Editing a nanobody against a RelE/ParE family toxin

A glutamate projects from a helix of the target, with a tyrosine about a turn further along and a leucine-bearing helix alongside. This surface belongs to a bacterial RelE/ParE family toxin, the toxic half of a type II toxin-antitoxin system. The binder is a nanobody, a single antibody domain whose binding loops are called CDR1, CDR2 and CDR3.

Target sequence: MKRVVVRPAAASDIEDAYRWYESQRAGLGDEFLAALRLAQDRLLEHPEAYPVLHRDTRRALIPERFPYGLFYRIYGDMIVVVACMHANRDPRRWQRRS

Starting binder: QVQLVETGGGLVQPGGSLKLSCAASGSISIGLDAGWYRQAPGKQRELVATMARDGSTNSEDSVKGRFTISRDNAKNTVYLQMNSLKPEDTAVYYCNARHKEVLGLDYWGQGTQVTVSS

A model of the two together, with the target as the first chain:
Amino acid sequence: MKRVVVRPAAASDIEDAYRWYESQRAGLGDEFLAALRLAQDRLLEHPEAYPVLHRDTRRALIPERFPYGLFYRIYGDMIVVVACMHANRDPRRWQRRS
Amino acid sequence: QVQLVETGGGLVQPGGSLKLSCAASGSISIGLDAGWYRQAPGKQRELVATMARDGSTNSEDSVKGRFTISRDNAKNTVYLQMNSLKPEDTAVYYCNARHKEVLGLDYWGQGTQVTVSS
């Protein structure tokens, strides 16, 4: 079965998003992380559900009103998260990541 | 980027004590569970002690009463106080920080060697 790996840069993205949501309302960061987990669970069931956007990178939408994408690649039995960014952000910010 | 760095390992005689430190570089706002693991040569890495983000702790039976995990949130540092050390405690000790639910959101240190020998 596939497993999820989060690269260091993506972990930093998640921390930044969490911090921002916590600054808006205490507990909102935890809601964001729960929605992120829902997106991960969907990827484990259907890793190829989202199209490739650039090279081998796909974008899953984070649900529950959070306008973030979870950017990932599939390597065999691994789902590798390379970025977690606001959906309208300059795409070059995740495209440059290896 | 967040990195975990262990310090405090070394050579100690049986019955001695060591205090391991695990410092996080960078800012971590996400509530993470902390853990200490160890790996002896030829063995699988094993859990030693954990501390949940709410402060509750647990230790494995083989070290209970001898090892204590603690945390200093102001310094982003987790400790393992190791007392009454035995030769079978010889291993590389790794610290880990992990989110309980988000998959793959975890951090590992590179490890610090602890050797208990006469």
């Amino acid at each position: 079965m596939k497993r999820v790996v989060v690269r260091p840069a993506a972990a930093s993205d998640i921390e930044d998003a969490y911090r921002w949501y916590e600054s808006q309302r205490a507990g909102l960061g935890d809601e964001f992380l729960a929605a992120l987990r829902l997106a991960q669970d969907r990827l484990l069931e259907h890793p190829e559900a989202y199209p490739v956007l650039h090279r081998d990178t796909r974008r899953a939408l984070i649900p529950e009103r959070f306008p973030y994408g979870l950017f990932y690649r599939i390597y065999g039995d691994m789902i590798v998260v390379v970025a977690c960014m606001h959906a309208n952000r300059d795409p070059r910010r995740w495209q440059r990541r290896s | 980027q967040v990195q975990l760095v262990e310090t405090g390992g070394g050579l100690v005689q049986p019955g001695g004590s060591l205090k391991l430190s695990c410092a996080a570089s960078g800012s971590i706002s996400i509530g993470l569970d902390a853990g200490w693991y160890r790996q002896a040569p030829g063995k699988q890495r094993e859990l030693v002690a954990t501390m949940a983000r709410d402060g509750s702790t647990n230790s494995e039976d083989s070290v209970k009463g001898r090892f204590t995990i603690s945390r200093d949130n102001a310094k982003n540092t987790v400790y393992l106080q190791m007392n009454s050390l035995k030769p079978e405690d010889t291993a590389v000790y790794y610290c880990n920080a992990r989110h309980k639910e988000v998959l793959g959101l975890d951090y590992w240190g590179q490890g610090t060697q602890v050797t208990v020998s006469s």

Every structure and every effect on binding described here comes from computation, not from experiment. Residues are numbered sequentially along each chain, not by an antibody scheme.

At the start, the binder's CDR1 lies against the target's Glu15 and Tyr18, its CDR2 pairs Arg53 with target Asp30, and its CDR3 stretches across target Ala11, Leu33, Arg37 and Gln40. Each variant is compared with the parent, meaning the best design so far.

1. Does Y107K, in CDR3, favour or disfavour binding to the target? Result: It is predicted to disfavour binding strongly. The binder's Tyr107 rests against target Ala11, which the lysine only grazes, and binder Ser29 loses its hold on target Glu15 and Tyr18. A broad ring probably covers the small, nonpolar alanine better than a flexible, charged chain does. The starting design remains the parent.

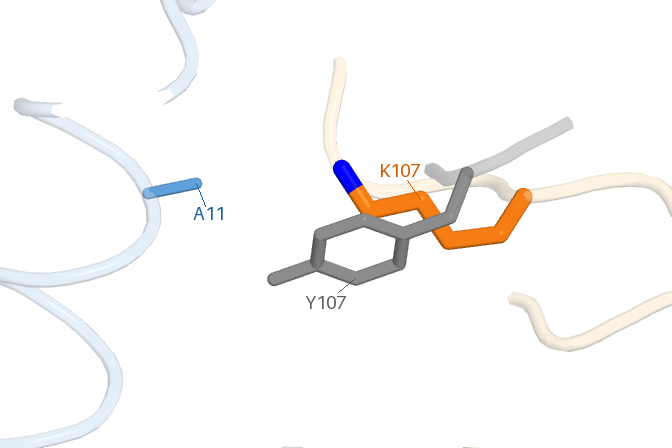
Y107K beside target Ala11, with the old side chain in gray, the new one in orange and the target in blue. In every panel, a dashed line is a polar contact in that particular model; the discussion ignores those that don't recur across predictions.

2. Does the L103R variant, also in CDR3, enhance binding? Result: Yes, it enhances predicted binding. Like the leucine, binder Arg103 touches target Val4, Arg37 and Gln40 and makes a backbone hydrogen bond to Gln40. It also reaches Leu44 and forms a salt bridge with Asp41. Arginine's long stem can stand in for leucine while its tip finds an opposite charge, which apparently outweighs repulsion from nearby Arg37. L103R is carried forward.

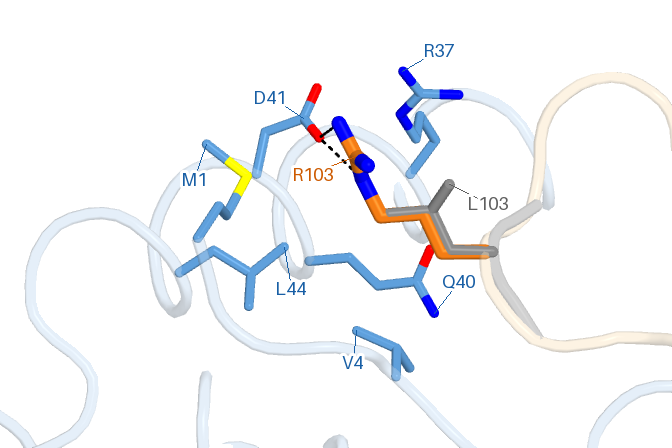
L103R among target Val4, Arg37, Gln40, Asp41 and Leu44.

3. Does K100P, in CDR3, affect how the binder binds? Result: It seems to: modelled binding improves. Neither residue touches the target steadily, and a hydrogen bond from binder Ser27 to target Arg19 disappears, so the contacts do not explain the gain. Proline restricts the backbone and may steady the loop in a useful shape. The parent now carries L103R and K100P.

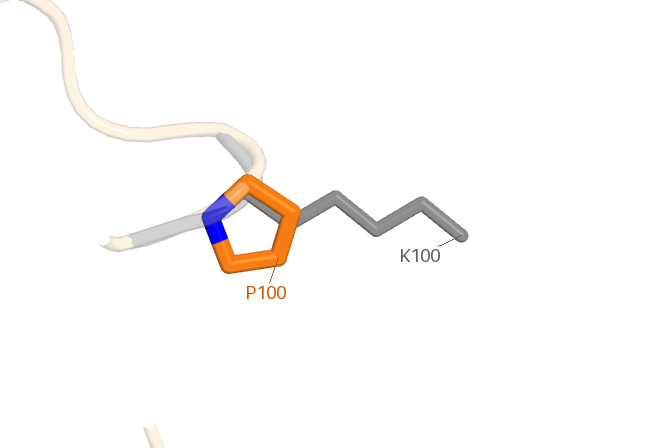
K100P, with no target residue close enough to be drawn.

4. Is binding enhanced by I28S, in CDR1? Result: No, predicted binding is greatly diminished. Binder Ile28 only brushes target Glu15, whereas serine hydrogen-bonds to it. However, binder Ile30 loses its contact with target Ile14 and its backbone bond to Glu15, and binder Gln1 leaves target Pro8. Ile28 may support the loop's shape, and the new bond does not make up for its removal. The parent stays.

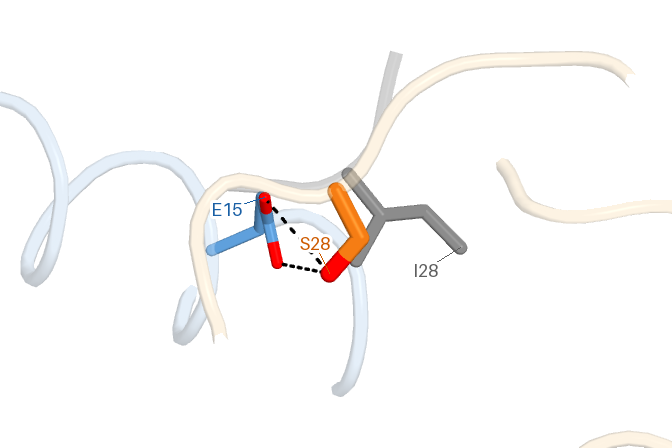
I28S beside target Glu15.

5. Does S27P, in CDR1, favour or disfavour binding? Result: By prediction, it does neither. Serine and proline alike make only glancing contact with target Glu15 and Arg19. This position at the rim seems to tolerate a rigid backbone without profiting from it, and the edit is not kept.

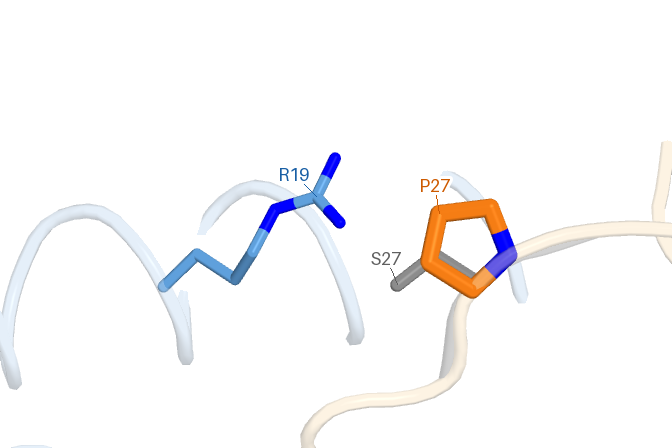
S27P near target Arg19.

6. Does the I30L variant, in CDR1, enhance binding? Result: No, it reduces computed binding. Binder Ile30 nestles among target Ile14, Glu15, Tyr18 and Leu33, with a backbone hydrogen bond to Glu15. Leucine retains only Tyr18 and Leu33. It is the same size as isoleucine but branches further from the backbone, which suggests that shape matters here as well as hydrophobicity. Ile30 stays.

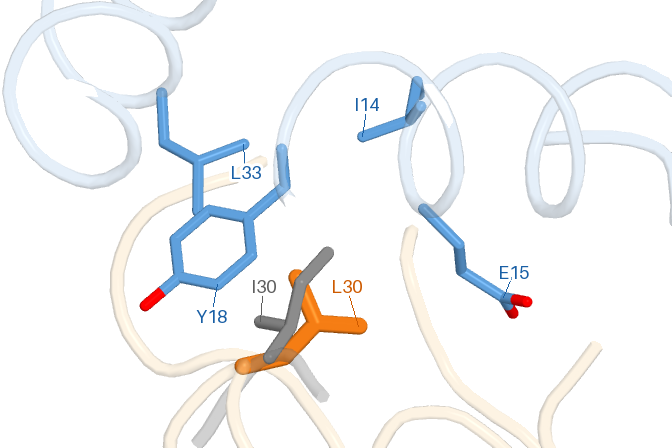
I30L among target Ile14, Glu15, Tyr18 and Leu33.

7. Does I30F, at the same position, affect binding? Result: It seems to: predicted binding weakens. The ring touches target Glu15, Tyr18 and Leu33, but loses Ile14 and the backbone bond. Binder Tyr107 gains a hydrogen bond to Glu15, while Ser29 loses its bonds there and Gln1 leaves target Pro8. The larger side chain probably cannot settle in without displacing its neighbours. The parent is unchanged.

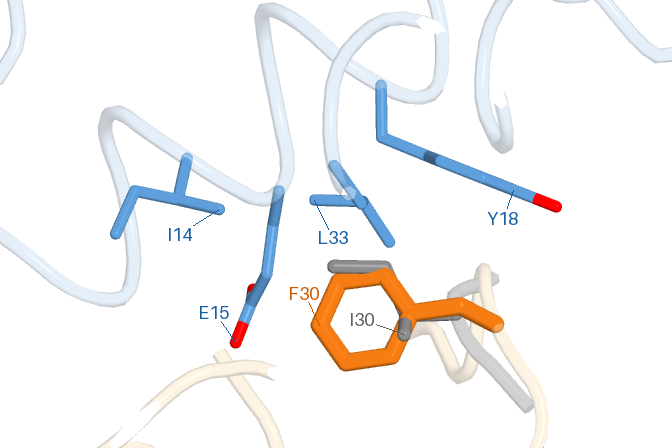
I30F among target Ile14, Glu15, Tyr18 and Leu33.

8. Is binding enhanced by E101I, in CDR3? Result: No, it is sharply diminished in the model. Isoleucine keeps the backbone hydrogen bond that binder Glu101 makes to target Arg37 and adds contact with that residue, while binder Ser27 regains its bond to target Arg19. These contacts do not explain the loss. Possibly the glutamate's negative charge complements Arg37 even without a steady salt bridge. Glu101 is retained.

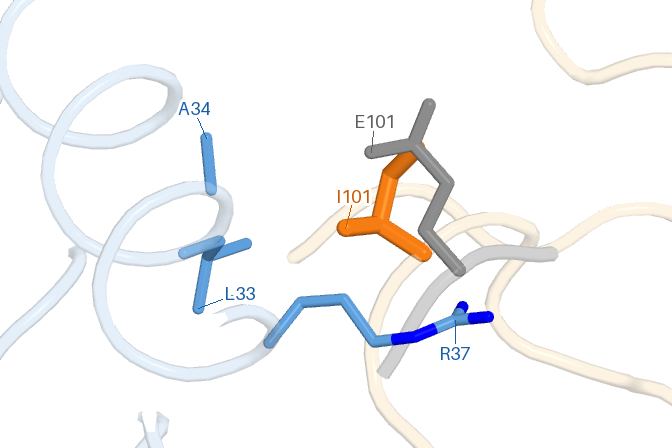
E101I near target Leu33, Ala34 and Arg37.

9. Does H99V, in CDR3, favour or disfavour binding? Result: It is expected to disfavour binding. Valine still meets target Leu33, as binder His99 does, but the nanobody shifts. Its Gln1 moves from target Pro8 to Val5, and Ser29 gives up its backbone bond to Glu15 and its contact with Tyr18, roles that pass to binder Gly31 and Leu32. Histidine may help set how the binder sits, and it stays.

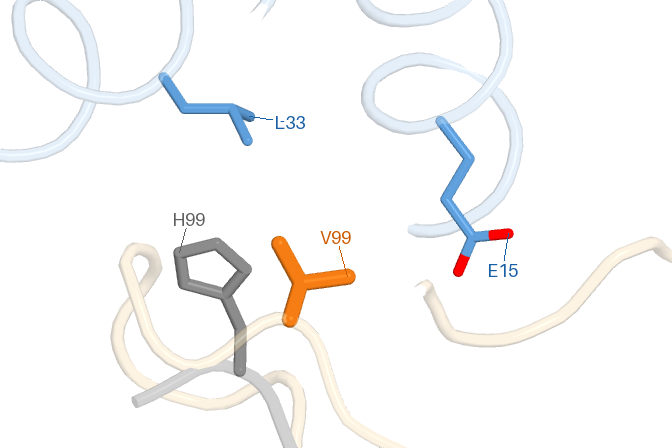
H99V with target Glu15 and Leu33.

10. Does the V102T variant, in CDR3, enhance binding? Result: No, it greatly reduces predicted binding. Binder Val102 lies against target Leu33 and Leu36; with threonine, the complex cannot be modelled reliably, so the new contacts are unknown. Threonine has nearly valine's shape but swaps a methyl for a hydroxyl, which is probably costly to bury against leucines. The parent stands.

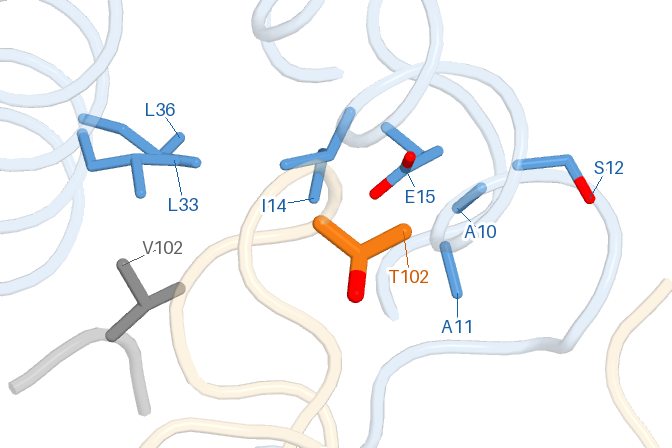
V102T laid onto the parent's pose, near target Ala11, Ile14, Leu33 and Leu36.

11. Does H99L, in CDR3, affect binding? Result: It seems to: computed binding weakens greatly. Leucine preserves the contact with target Leu33, yet the binder shifts, losing Gln1's contact with target Pro8 and Ser29's backbone bond to Glu15 and contact with Tyr18. Binder Arg53 now meets Tyr18, and binder Glu101 reaches Leu33 but comes near the like charge of target Asp30. As with valine, touching Leu33 appears insufficient. The edit is dropped.

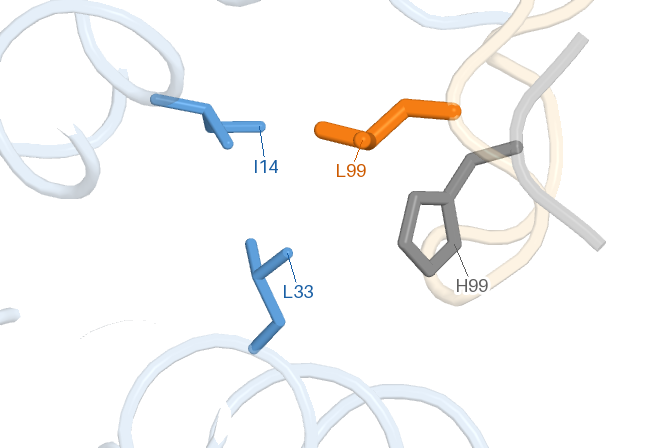
H99L beside target Ile14 and Leu33.

12. Is binding enhanced by H99N? Result: No, the prediction is much diminished binding. Asparagine can mimic some of histidine's hydrogen bonding, but here it scarcely reaches target Leu33. Polarity alone seems no better a substitute for the ring than hydrophobicity alone. The parent keeps His99.

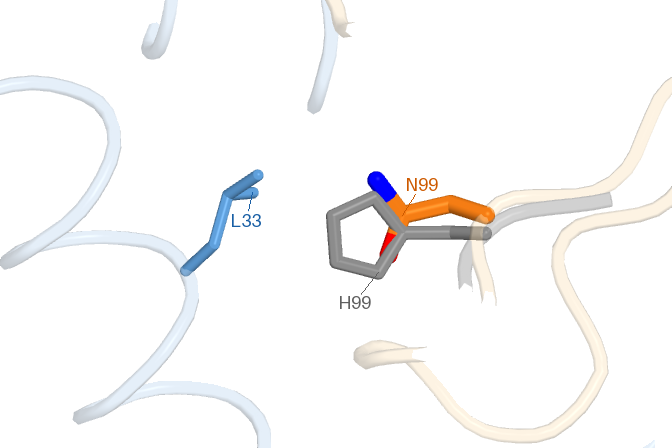
H99N beside target Leu33.

13. Does H99K favour or disfavour binding? Result: It strongly disfavours modelled binding. Lysine only skims target Leu33. Binder Ser27, Pro100 and Tyr107 gain contacts with target Arg19, Arg37 and Glu15 respectively, but Ser29 loses its bonds to Glu15 and Gln1 leaves Pro8. Histidine's compact, flat ring may provide a fit that none of these replacements reproduces. The parent is unchanged.

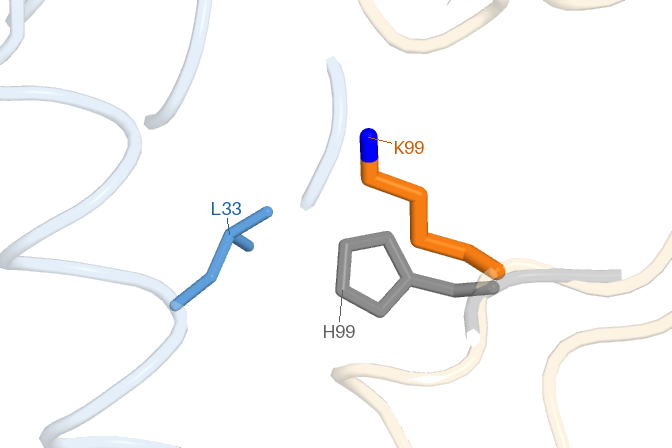
H99K beside target Leu33.

14. Does the I28H variant, in CDR1, enhance binding? Result: No, it is predicted to reduce binding severely. Histidine loses even isoleucine's faint contact with target Glu15. Binder Tyr107 bonds to Glu15 as Ser29's bonds to it vanish, and Gln1 leaves target Pro8. Together with I28S, this suggests that a nonpolar side chain at 28 positions its neighbours. Ile28 stays.

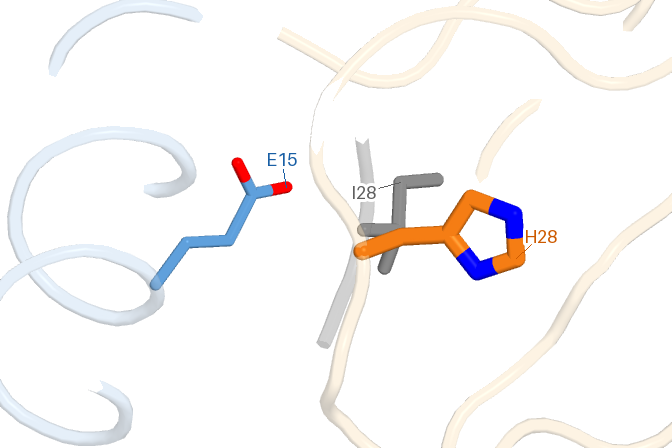
I28H near target Glu15.

15. Does I30V, in CDR1, affect binding? Result: It seems to: predicted binding falls steeply. Valine is just one carbon shorter than isoleucine, yet it keeps no lasting contact with the target. Binder Ile28 moves against target Glu15 and Tyr18, and binder Val2 bonds to Glu15 through its backbone, while Ser29's bonds and Gln1's contact with Pro8 are lost. Position 30 appears to need isoleucine's reach as well as its branching. The parent stays.

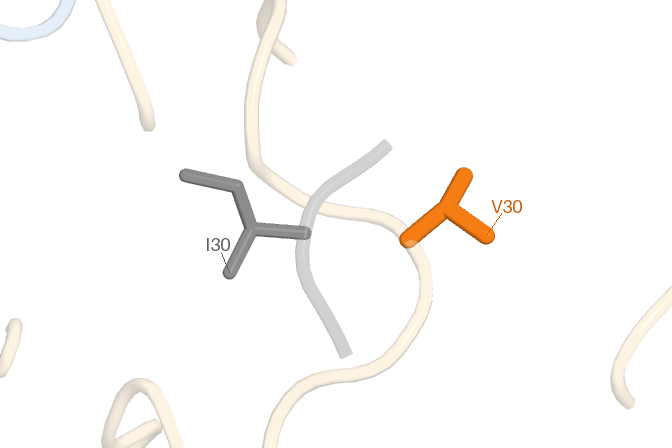
I30V with the old binder laid onto the new pose, and no target residue close enough to be drawn.

16. Is binding enhanced by S27R, in CDR1? Result: No, computed binding is essentially unaltered. Arginine makes fuller contact with target Arg19 than serine does, but brings a like charge close to it, and binder Ile30 loses its packing against target Glu15. These effects may cancel, or this rim position may simply matter little, as S27P suggests. The edit is not kept.

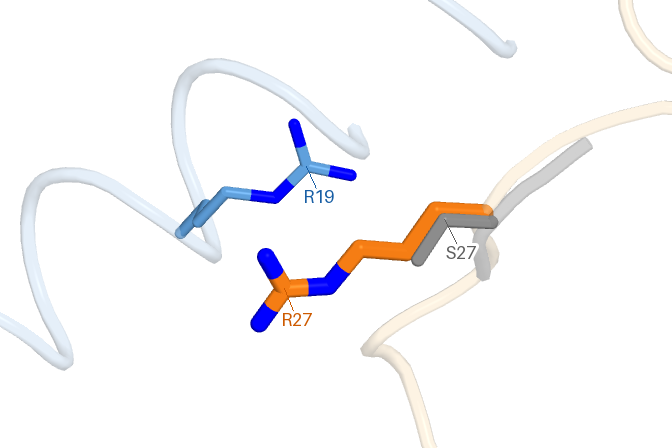
S27R beside target Arg19.

17. Does V102N, in CDR3, favour or disfavour binding? Result: It is expected to disfavour binding strongly. The parent's contacts with target Leu33 and Leu36 give way to a placement too uncertain to interpret. Asparagine, like threonine, offers a polar group to a greasy patch, so both outcomes point toward a need for a nonpolar side chain. Val102 is retained.

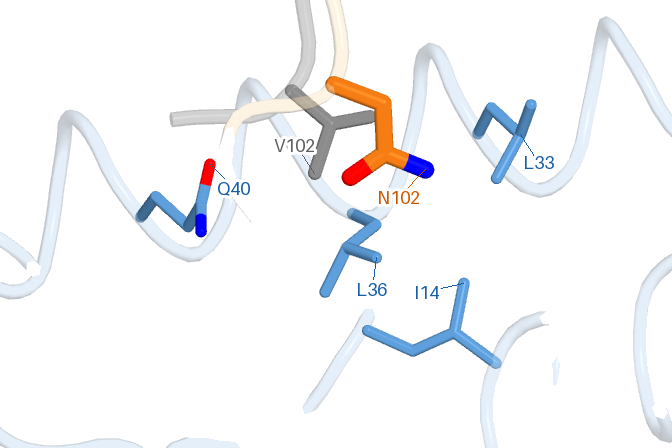
V102N laid onto the parent's pose, near target Ile14, Leu33, Leu36 and Gln40.

18. Does the S29K variant, in CDR1, enhance binding? Result: No, it reduces predicted binding. Binder Ser29 bonds to target Glu15 through both backbone and side chain and leans on Tyr18. Lysine forms no salt bridge with Glu15 and only brushes Tyr18. Binder Gln1 and Tyr107 pick up bonds to Glu15, but Ile30 loses its own, and Gln1 leaves target Pro8. A short hydroxyl side chain probably suits this close approach better than a long, charged one. The parent stands.

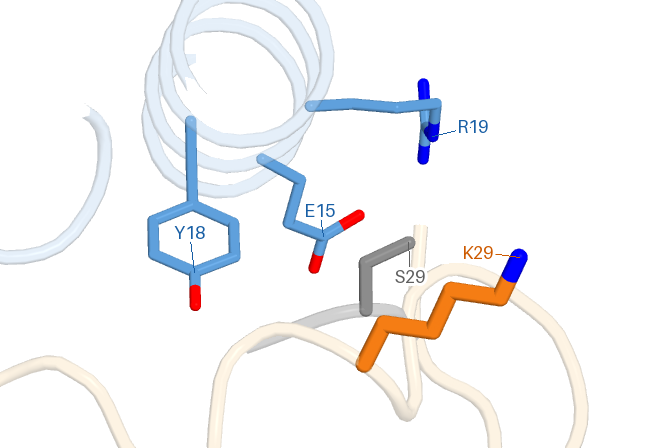
S29K among target Glu15, Tyr18 and Arg19.

The best design overall carries L103R and K100P. It is predicted to bind far better than the starting design, and its interface is modelled with confidence.

Final binder: QVQLVETGGGLVQPGGSLKLSCAASGSISIGLDAGWYRQAPGKQRELVATMARDGSTNSEDSVKGRFTISRDNAKNTVYLQMNSLKPEDTAVYYCNARHPEVRGLDYWGQGTQVTVSS

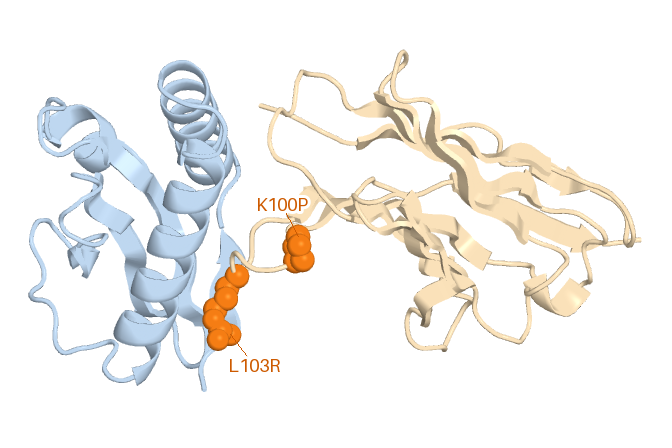
The whole final complex, with the target in pale blue, the binder in pale orange and the side chains changed by L103R and K100P as orange spheres.

What does this target want from a binder? In CDR1, the predictions favour a small hydrogen-bonding serine at 29 to hold target Glu15, and isoleucine at 30 to fit among target Ile14, Tyr18 and Leu33. Binder Ile28 seems to support both, whereas position 27 tolerates either proline or arginine.

In CDR3, they favour histidine at 99 and a nonpolar valine at 102 against the target's leucines, with proline at 100 and glutamate at 101. Position 103 benefits from a long, positive side chain that reaches target Asp41 and Leu44, and position 107 prefers tyrosine to lysine over target Ala11.

The predictions argue against polar groups at binder positions 28 and 102, against replacing His99, and against even conservative changes to Ile30. They also caution against counting a new contact as progress, since several variants gain a bond to target Glu15 while losing the ones that Ser29 or Ile30 already make.